# Mutational analysis of a nanobody against a bacterial glycosyltransferase

The starting design is a 117-residue nanobody (VHH) set against a largely helical surface of a bacterial family 2 glycosyltransferase. All structures and outcomes here come from computation, not from an assay. Residues are numbered sequentially along each chain, without an antibody numbering scheme.

Target sequence: MRVSLIITTYNWQEALALVLASALRQTRLPDEIIVADDGSADGTSELVREVARQTPIPVHHCWQEDKGFRAARARNRAIAAATGEYVILIDGDIVPDRHFIEDHLLAARQGFFVQGGRVLLDQRRTRELLAGREVNLSFFARGLANRKNALRSRLLSLFFSCQAHGLSGIKTCNFAFFRADALAVNGFAEDFEGWGREDSDFAARLLNYGSRRWNLRFQAVAFHLYHPVQSRERLPANDTLLARTVTDNLVWCVNGIQKSTIESQKQ

Starting nanobody: EVQLVESGGGLVQPGGSLRLSCVGSGRFSDSSSTGWYRQAPGQEPEFLARIWGFGLQIYADSVKGRFTISRDLAKSTVYLQMDYLKPEDTAVYYCNARVSEGGDEAWGQGTQVTVSS

Modelled complex:
Amino acid sequence: MRVSLIITTYNWQEALALVLASALRQTRLPDEIIVADDGSADGTSELVREVARQTPIPVHHCWQEDKGFRAARARNRAIAAATGEYVILIDGDIVPDRHFIEDHLLAARQGFFVQGGRVLLDQRRTRELLAGREVNLSFFARGLANRKNALRSRLLSLFFSCQAHGLSGIKTCNFAFFRADALAVNGFAEDFEGWGREDSDFAARLLNYGSRRWNLRFQAVAFHLYHPVQSRERLPANDTLLARTVTDNLVWCVNGIQKSTIESQKQ
Amino acid sequence: EVQLVESGGGLVQPGGSLRLSCVGSGRFSDSSSTGWYRQAPGQEPEFLARIWGFGLQIYADSVKGRFTISRDLAKSTVYLQMDYLKPEDTAVYYCNARVSEGGDEAWGQGTQVTVSS
Repeated sequence: MRVSLIITTYNWQEALALVLASALRQTRLPDEIIVADDGSADGTSELVREVARQTPIPVHHCWQEDKGFRAARARNRAIAAATGEYVILIDGDIVPDRHFIEDHLLAARQGFFVQGGRVLLDQRRTRELLAGREVNLSFFARGLANRKNALRSRLLSLFFSCQAHGLSGIKTCNFAFFRADALAVNGFAEDFEGWGREDSDFAARLLNYGSRRWNLRFQAVAFHLYHPVQSRERLPANDTLLARTVTDNLVWCVNGIQKSTIESQKQ
Repeated sequence: EVQLVESGGGLVQPGGSLRLSCVGSGRFSDSSSTGWYRQAPGQEPEFLARIWGFGLQIYADSVKGRFTISRDLAKSTVYLQMDYLKPEDTAVYYCNARVSEGGDEAWGQGTQVTVSS
């Protein structure tokens, strides 16, 4: 099964370099990498181009003009460009464990999308990791939050991974789905601007489509680099948009990968 | 602060080899990457290679296959092995270090490489 790894990034080339390096050292390599770039101007374009020249794996830079926080649009352009049957989506500050791709592919199942977890790193561990210093990332290491998510165990995964039915805990920083299912709901709703809720809206429409949520635990381990908190200014407006999706049982978003017209909406 | 000192330049005949060293001090251990650039008289600086502490390496097309970047963490040193040198490689060679998270850049003072018979 062909898999596309989509990495969402904005103006943090050093983190992206680490994430790309980790993606290229996987036990099962992705069949392509797409960098969904929300308008970086910090040398990210040069980094991606040069990494692409150093590996036989296709690495594409899907850049868009910086007009604020528009993660949904960046992800949609990457999903549209993807050639893989299966899509794994992470942020450019999510460092995957060595088995991350392998674990996601083992969990892949028609009719499901996968919610993975993350381990949160403090600022010191982040600085050390970015500098290439040896960092203890085990369950007992200092400077971790959600540290149980650092455990990788097939046995624990069999007992604790489960189907879920709601939107609690949806985060597209470690998320996987069939590309065909994303297209069937028209990707992310681009009406979501600023931080928050675009991921919950996408998951809600996948559920309304008939896809099921699988919470993958203790596999597909990923470490989230420390970063300052994003502005939540748009969150109330985004909550209103999400409420419509849930209340009206929407599947197809009008402003997604394909842009609809009023005539299309009437059909 | 990060301080960088290049060494290992000199005169070499075409087809020869040189190994440049970039020794870092101060907060060099906090740098995320170290790269090499060169500048010929009257030209803009040219990127050559960059290495990150976690092993990623990048090369410009003009030197790929001839130059090799490497790092010795214990010695706080980054090397540029230059093989099959050509007269076109004649330039002042500079190393550059970047500190993580939109950090400062540091540059060395440069070392002259001259490729001539």

CDR1 reaches the target's Glu14 and Arg133. CDR2 covers a hydrophobic patch formed by target Ala17, Leu18, Ala21, Leu47 and Val51, while framework Asp61 and Lys64 meet target Arg53. In CDR3, Arg98 forms a salt bridge with target Glu14. Every mutation below is in the nanobody, and each mutant is compared with the parent sequence, the best design up to that point.

## Trp52→Tyr/Gly53→Ala/Phe54→Leu/Ser100→Ala

In CDR2, Trp52 rests on target Ala17 and Leu47, Gly53 grazes Ala131 and Gly132, and Phe54 covers Ala17, Leu18 and Ala21, with a backbone hydrogen bond to Arg25. CDR3 Ser100 lies against target Leu130. Predicted affinity increases, and this mutant becomes the parent sequence.

The pose shifts. Tyr52 keeps the old packing, adds target Glu14 and hydrogen-bonds to Gln13, suggesting that a ring with a polar tip suits this edge of the patch. Ala53 meets target Ala131, Leu54 retains only Leu18, and Ala100 moves onto Arg127. Nanobody Ser33 gains a hydrogen bond to target Glu14, while Asp61 loses its salt bridge. No single mutation can take the credit.

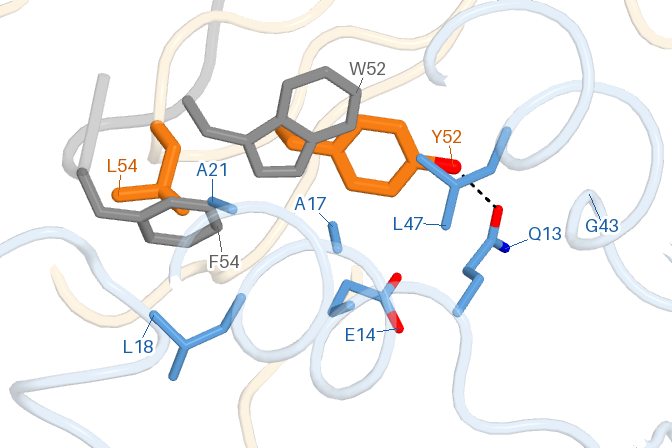
Phe54→Leu and Trp52→Tyr near target Gln13, Ala17, Leu18 and Leu47, with old side chains gray, new ones orange and target residues blue. In every panel, a dashed line is a polar contact in that particular model; a bond that most other predictions lack is treated as absent in the text.

## Asp30→Gly/Arg50→Gln

CDR1 Asp30 forms a salt bridge with target Arg133, whereas CDR2 Arg50 only brushes Gln13 and Glu14. Computed binding drops sharply, and no reliable pose emerges. Glycine cannot supply the charge pair, a plausible cause, although Arg50 may matter more than its contacts suggest.

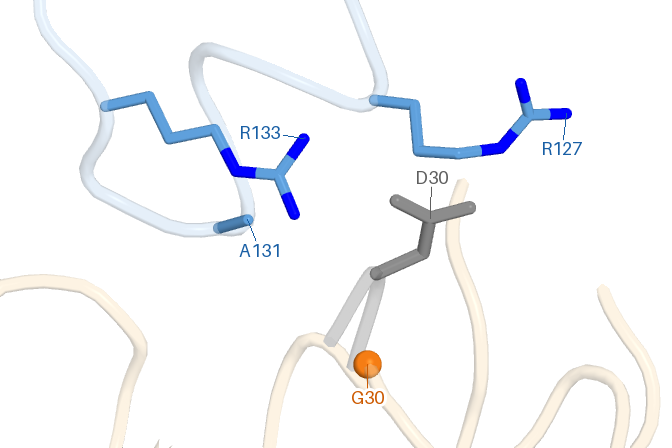
Asp30→Gly beside target Arg127, Ala131 and Arg133.

## Arg27→Phe/Ser31→Tyr/Ser33→Asp/Leu54→Arg

Arg27 sits near the like-charged target Arg127, and Ser31 skims Leu130 and Ala131. Ser33 hydrogen-bonds to target Glu14, and Leu54 touches Leu18. By the model, this mutant is far less likely to bind, and its placement is uncertain. Asp33 would face another carboxylate and Arg54 would bring charge onto a hydrophobic surface, perhaps outweighing any relief from removing Arg27.

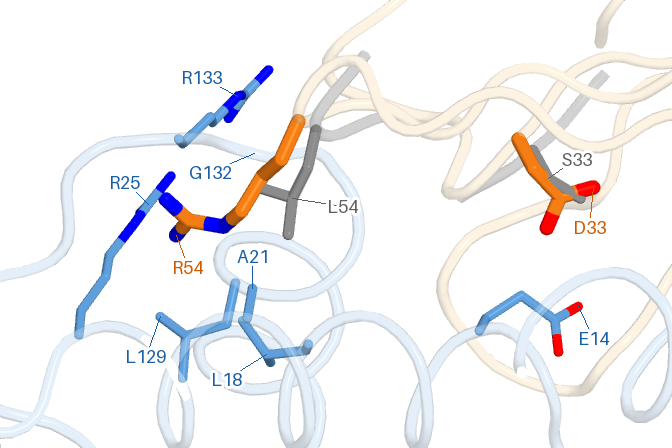
Leu54→Arg and Ser33→Asp, with target Glu14, Leu18, Ala21 and Arg25.

## Ser31→Asp/Ser32→Gly/Ile58→Asp/Arg98→Glu

Beside the peripheral Ser31, Ser32 nestles against target Glu14 and Leu130. Ile58 lies along target Glu46 and Glu50, and Arg98 pairs with Glu14. Predicted affinity decreases greatly, leaving no dependable complex. Repulsion is a likely contributor, since Asp58 and Glu98 would both face target glutamates.

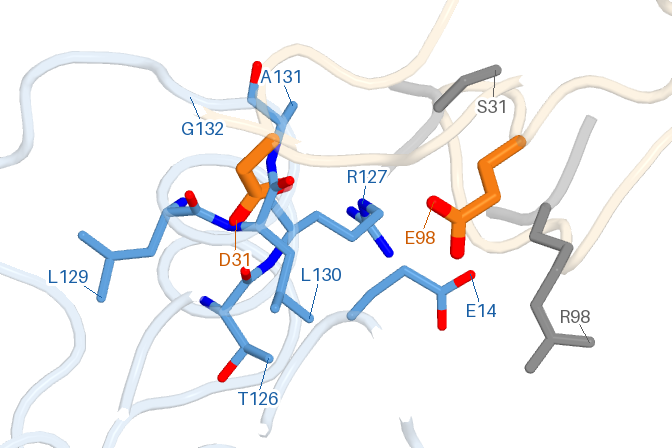
Arg98→Glu and Ser31→Asp near target Glu14, Leu130 and Ala131, with the mutant laid onto the parent's pose.

## Gln57→Thr/Glu101→Phe

CDR2 Gln57 makes marginal contact with target Glu50. CDR3 Glu101 lies against target Trp12, Gln123 and Tyr226, hydrogen-bonding to Gln123. Computed binding goes up, and both mutations enter the parent sequence.

Phe101 gives up the hydrogen bond and the Trp12 contact but fits against target Gln123, Thr126, Arg127 and Tyr226. Thr57 remains marginal, though its neighbors Leu56 and Ile58 now reach target Leu47. Burying a ring instead of a carboxylate may explain the gain, but the mutations are not tested separately.

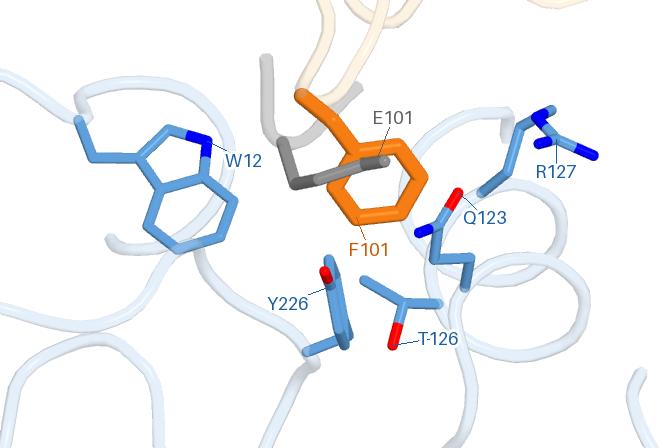
Glu101→Phe among target Trp12, Gln123, Thr126, Arg127 and Tyr226.

## Ser32→Gly/Gly102→Arg

Ser32 contacts target Glu14 and Leu130, while CDR3 Gly102 has no consistent partner. The mutant is less likely to bind, by the model. Gly32 scarcely reaches the target. Arg102 finds target Asn11 and nanobody Asp61 pairs with target Arg53, but these additions apparently fail to offset the lost serine packing.

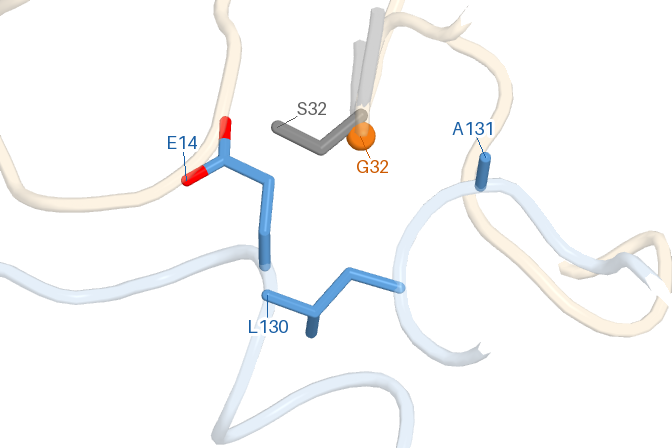
Ser32→Gly next to target Glu14, Leu130 and Ala131.

## Ser31→Gly/Ser32→Ala/Arg98→Thr/Phe101→Leu

Ser31 is peripheral, Ser32 and Arg98 both engage target Glu14, and Phe101 occupies the site between Gln123, Thr126, Arg127 and Tyr226. Predicted affinity falls steeply, and the nanobody cannot be placed with confidence. Removing a salt bridge, two hydroxyls and an aromatic ring probably weakens both sides of the CDR3 contact at once.

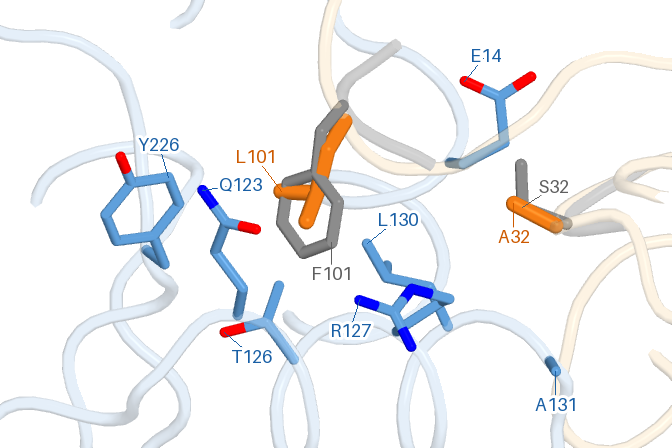
Phe101→Leu and Ser32→Ala, with target Glu14, Arg127, Leu130 and Tyr226.

## Ser29→Tyr/Ser32→Gly

CDR1 Ser29 hydrogen-bonds to target Arg133, partly through the backbone, and Ser32 sits on Glu14 and Leu130. Computed binding goes down. Tyr29 preserves the hydrogen bonds and adds packing on target Arg133, and Ala100 gains a backbone hydrogen bond to target Trp12. Gly32 again loses close contact, making it the likelier culprit.

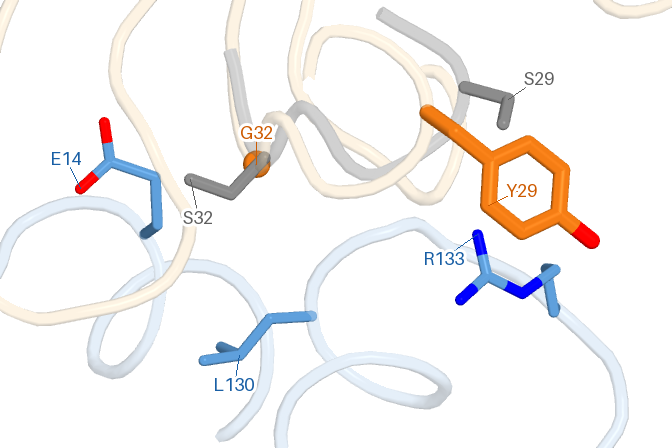
Ser29→Tyr and Ser32→Gly beside target Glu14, Leu130 and Arg133.

## Ser29→Leu/Ser31→Ala/Ser32→Thr/Arg50→Glu

The three serines line target Arg133, Ala131, Leu130 and Glu14, while Arg50 grazes Gln13. A large decrease in predicted affinity follows. Thr32 keeps its packing, but Leu29 makes no hydrogen bonds, and Ala31 and Glu50 remain marginal. Nanobody Ser33 also disengages from target Glu14, and Leu56 from Leu47. The broken CDR1 hydrogen bonds may account for much of the loss.

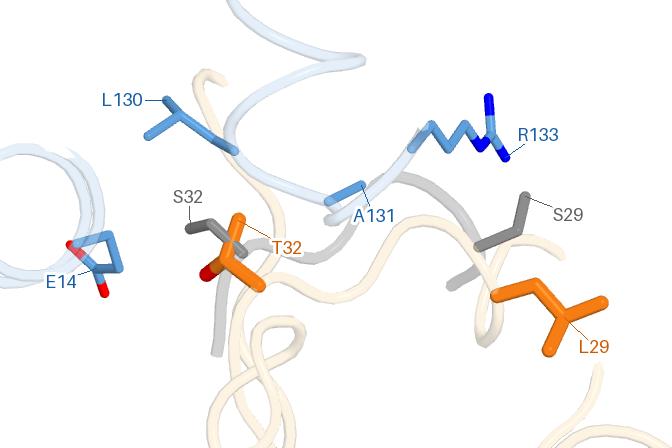
Ser32→Thr and Ser29→Leu near target Glu14, Leu130, Ala131 and Arg133.

## Ser31→Asn/Arg50→Pro/Tyr59→Phe/Ala100→Phe

Ser31, Arg50 and Tyr59 touch the target only lightly, at Leu130 and Ala131, Gln13, and Glu46 respectively. Ala100 rests on target Arg127. The model finds binding much less likely and gives no trustworthy pose. Proline could distort the strand entering CDR2, and phenylalanine may be too large for position 100.

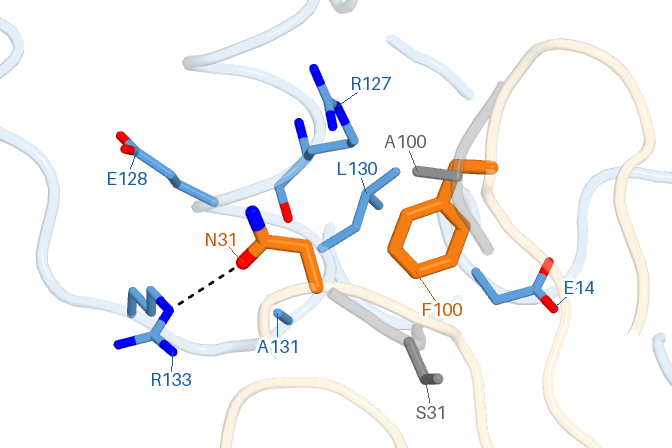
Ala100→Phe and Ser31→Asn, with target Arg127, Leu130 and Ala131.

## Ser32→Phe/Arg50→Met/Tyr59→Asp/Phe101→Ser

Ser32 lies on target Glu14 and Leu130, and Phe101 on Gln123, Thr126, Arg127 and Tyr226. Arg50 and Tyr59 skirt target Gln13 and Glu46. Computed binding goes down a long way.

Phe32 extends to target Arg127 and Ala131, and Met50 settles on Gln13. However, Ser101 touches only target Trp12, Asp59 sits near the acidic Glu46, and Leu56 leaves Leu47. New contacts elsewhere seem a poor exchange for the ring at 101.

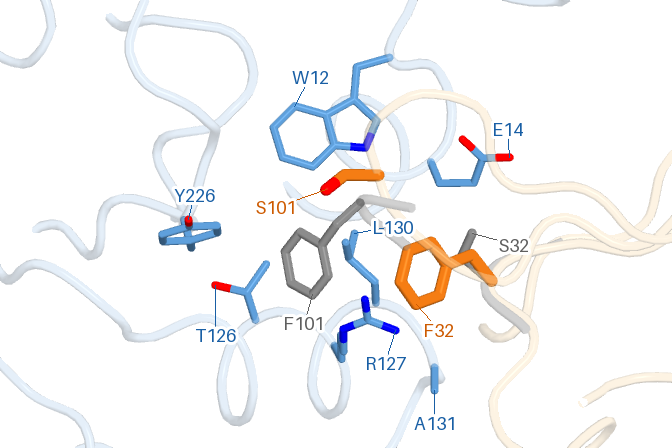
Phe101→Ser and Ser32→Phe among target Trp12, Glu14, Arg127, Leu130 and Tyr226.

## Asp30→Glu/Ser31→Val/Ser32→Gly/Thr34→Val

Asp30 leans on target Arg127 and pairs with Arg133, Ser31 skims Leu130 and Ala131, and Ser32 contacts Glu14 and Leu130. Thr34 has no stable target contact. Predicted affinity decreases. Glu30 holds neither arginine, Gly32 loosens, and the valines add no contacts. Nanobody Asp61 pairs with target Arg53 but also nears Glu50, and Leu56 slips off Leu47. Keeping the charge at 30 may not suffice when its reach changes.

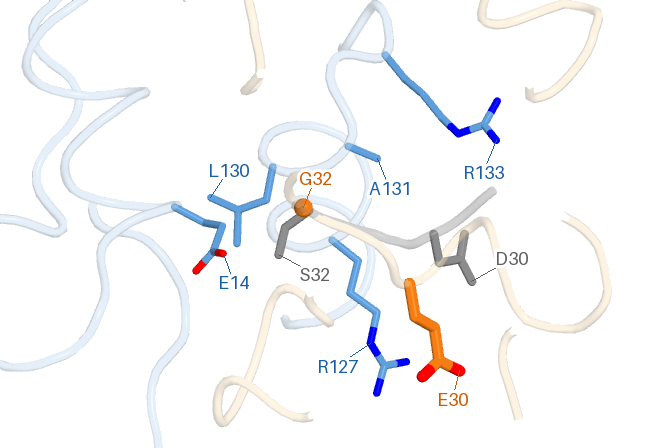
Asp30→Glu and Ser32→Gly from the four-mutation set, near target Glu14, Arg127, Leu130 and Arg133.

## Asp30→Glu/Ser32→Gly

Here Asp30, the partner of target Arg133, and Ser32, on Glu14 and Leu130, change without the valines. This mutant is far less likely to bind than the parent sequence, by the model. Glu30 switches its salt bridge to target Arg127, Gly32 is again loose, and Ile58 loses target Leu47. Both Glu30 mutants abandon Arg133, which suggests that aspartate fits better. The contacts do not explain why this loss is larger.

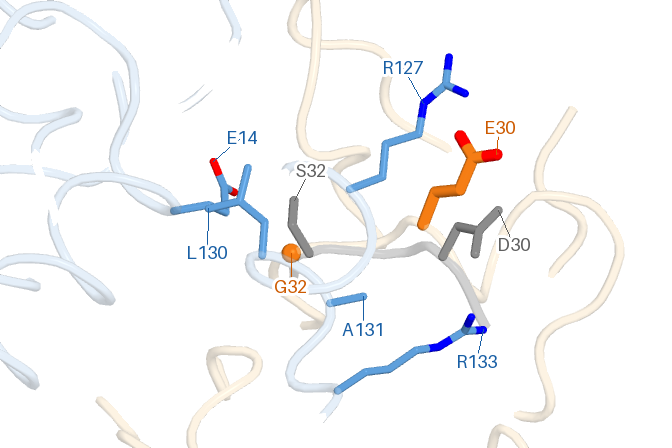
Asp30→Glu and Ser32→Gly as a pair, with target Glu14, Arg127, Leu130 and Arg133.

## Tyr52→Lys/Leu56→Trp

Tyr52 spans target Gln13, Glu14, Ala17 and Leu47, hydrogen-bonding to Gln13, and Leu56 meets Leu47 and Glu50. Computed binding falls heavily, with no credible pose. Lysine lacks the flat surface that covers this patch, and tryptophan may crowd the adjoining helix.

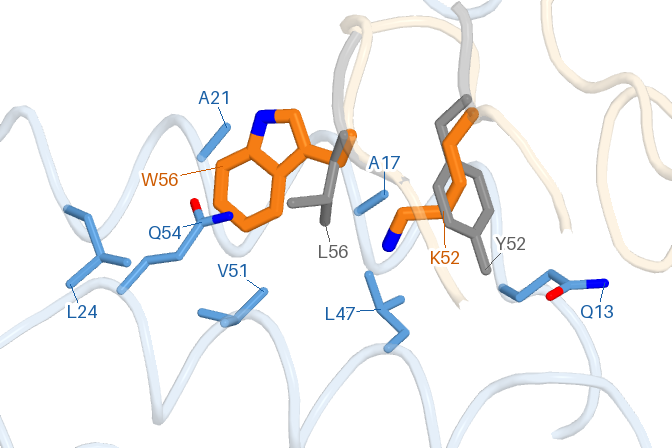
Tyr52→Lys and Leu56→Trp near target Gln13, Ala17, Leu47 and Val51, with the mutant laid onto the parent's pose.

## Ser29→Asp/Ser32→Val/Arg50→Val/Arg98→Lys

Ser29 hydrogen-bonds to target Arg133, Ser32 and Arg98 both press on Glu14, and Arg50 brushes Gln13. Predicted affinity is much reduced. Asp29 forms no salt bridge and loses the hydrogen bonds, Val32 keeps its packing, and Val50 drifts out of contact. Lys98 retains the charge pair without the packing. Nanobody Ser33 and Tyr52 lose their hydrogen bonds to target Glu14 and Gln13, so the wider polar network appears to matter.

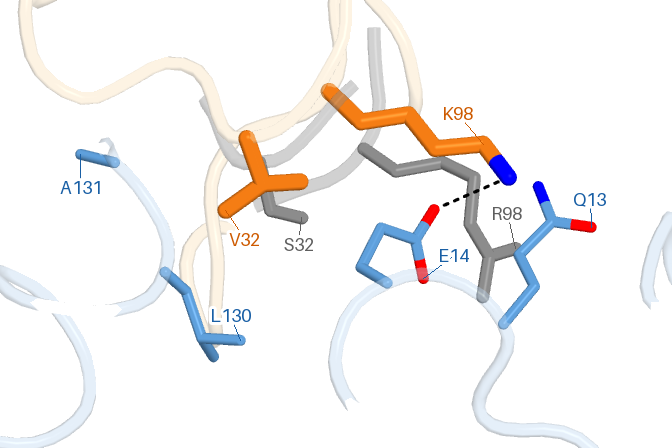
Ser32→Val and Arg98→Lys around target Gln13, Glu14 and Leu130.

## Ser29→Glu/Gly102→Arg

Ser29 is bonded to target Arg133, and Gly102 makes no lasting contact. Computed binding is essentially unchanged, so the parent sequence stays. Glu29 keeps the backbone hydrogen bond and Arg102 reaches target Asn11, while Leu56 and Ile58 lose target Leu47. Arg102 thus seems tolerable, which points further to Gly32 as the liability in their earlier pairing.

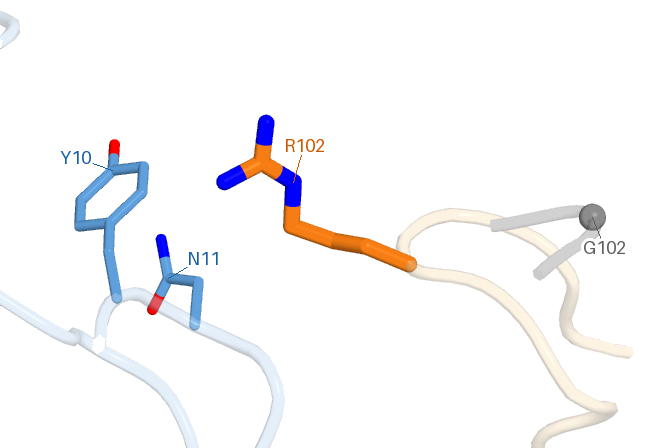
Gly102→Arg beside target Tyr10 and Asn11, with the parent laid onto the new pose.

## Ser32→Val/Tyr52→Ile/Leu56→Gln/Thr57→Asn

Ser32 touches target Glu14 and Leu130, Tyr52 bridges Gln13, Glu14, Ala17 and Leu47, Leu56 lies on Leu47 and Glu50, and Thr57 grazes Glu50. By the model, binding becomes far less likely. Val32 and Asn57 contact much what their predecessors did, but Ile52 keeps only target Ala17, and Gln56 hardly reaches the surface. Although Leu54 gains target Ala17 and Arg98 bonds to the backbone of target Asn11, the stripped hydrophobic patch probably dominates.

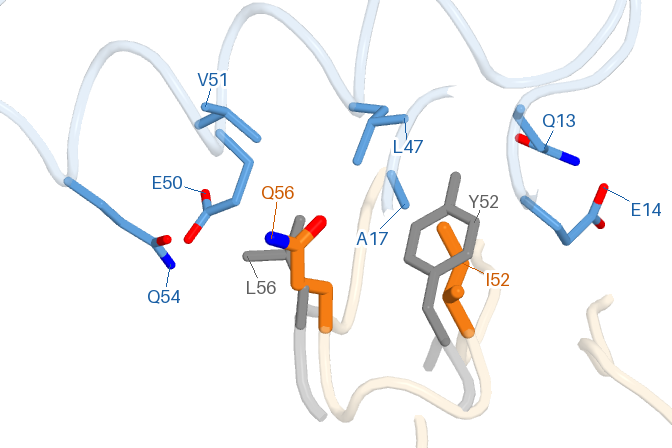
Tyr52→Ile and Leu56→Gln facing target Gln13, Ala17, Leu47 and Glu50.

## The best design and what the target favors

The best design carries Trp52→Tyr/Gly53→Ala/Phe54→Leu/Gln57→Thr/Ser100→Ala/Glu101→Phe. Its predicted affinity is far above that of the starting design, with moderate confidence in the modelled interface.

Final nanobody: EVQLVESGGGLVQPGGSLRLSCVGSGRFSDSSSTGWYRQAPGQEPEFLARIYALGLTIYADSVKGRFTISRDLAKSTVYLQMDYLKPEDTAVYYCNARVAFGGDEAWGQGTQVTVSS

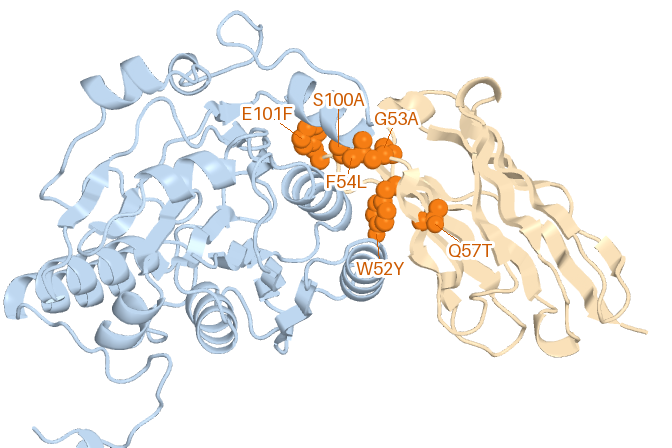
The whole final complex, with the target pale blue, the nanobody pale orange and side chains that differ from the start as orange spheres.

Because every mutant combines mutations, preferences at single positions remain inferences. The predictions favor two aromatic anchors: Tyr52 across target Gln13, Glu14, Ala17 and Leu47, and Phe101 against target Gln123, Thr126, Arg127 and Tyr226. Aliphatic side chains at nanobody positions 54, 56 and 58 cover target Leu18 and Leu47, and alanines suit positions 53 and 100.

Among the polar contacts, they favor Ser32, Ser33 and Arg98 around target Glu14, and Asp30 paired with target Arg133. Position 29 is more permissive, apparently provided its backbone hydrogen bond survives, and position 102 tolerates arginine.

The predictions disfavor acidic residues facing target Glu14, Glu46 or Glu50, charged or polar replacements on the hydrophobic patch, and loss of either aromatic ring. Nanobody Ser32 and Arg50 are also best left alone: every mutant altering either has lower computed binding, even though Arg50 makes little direct contact.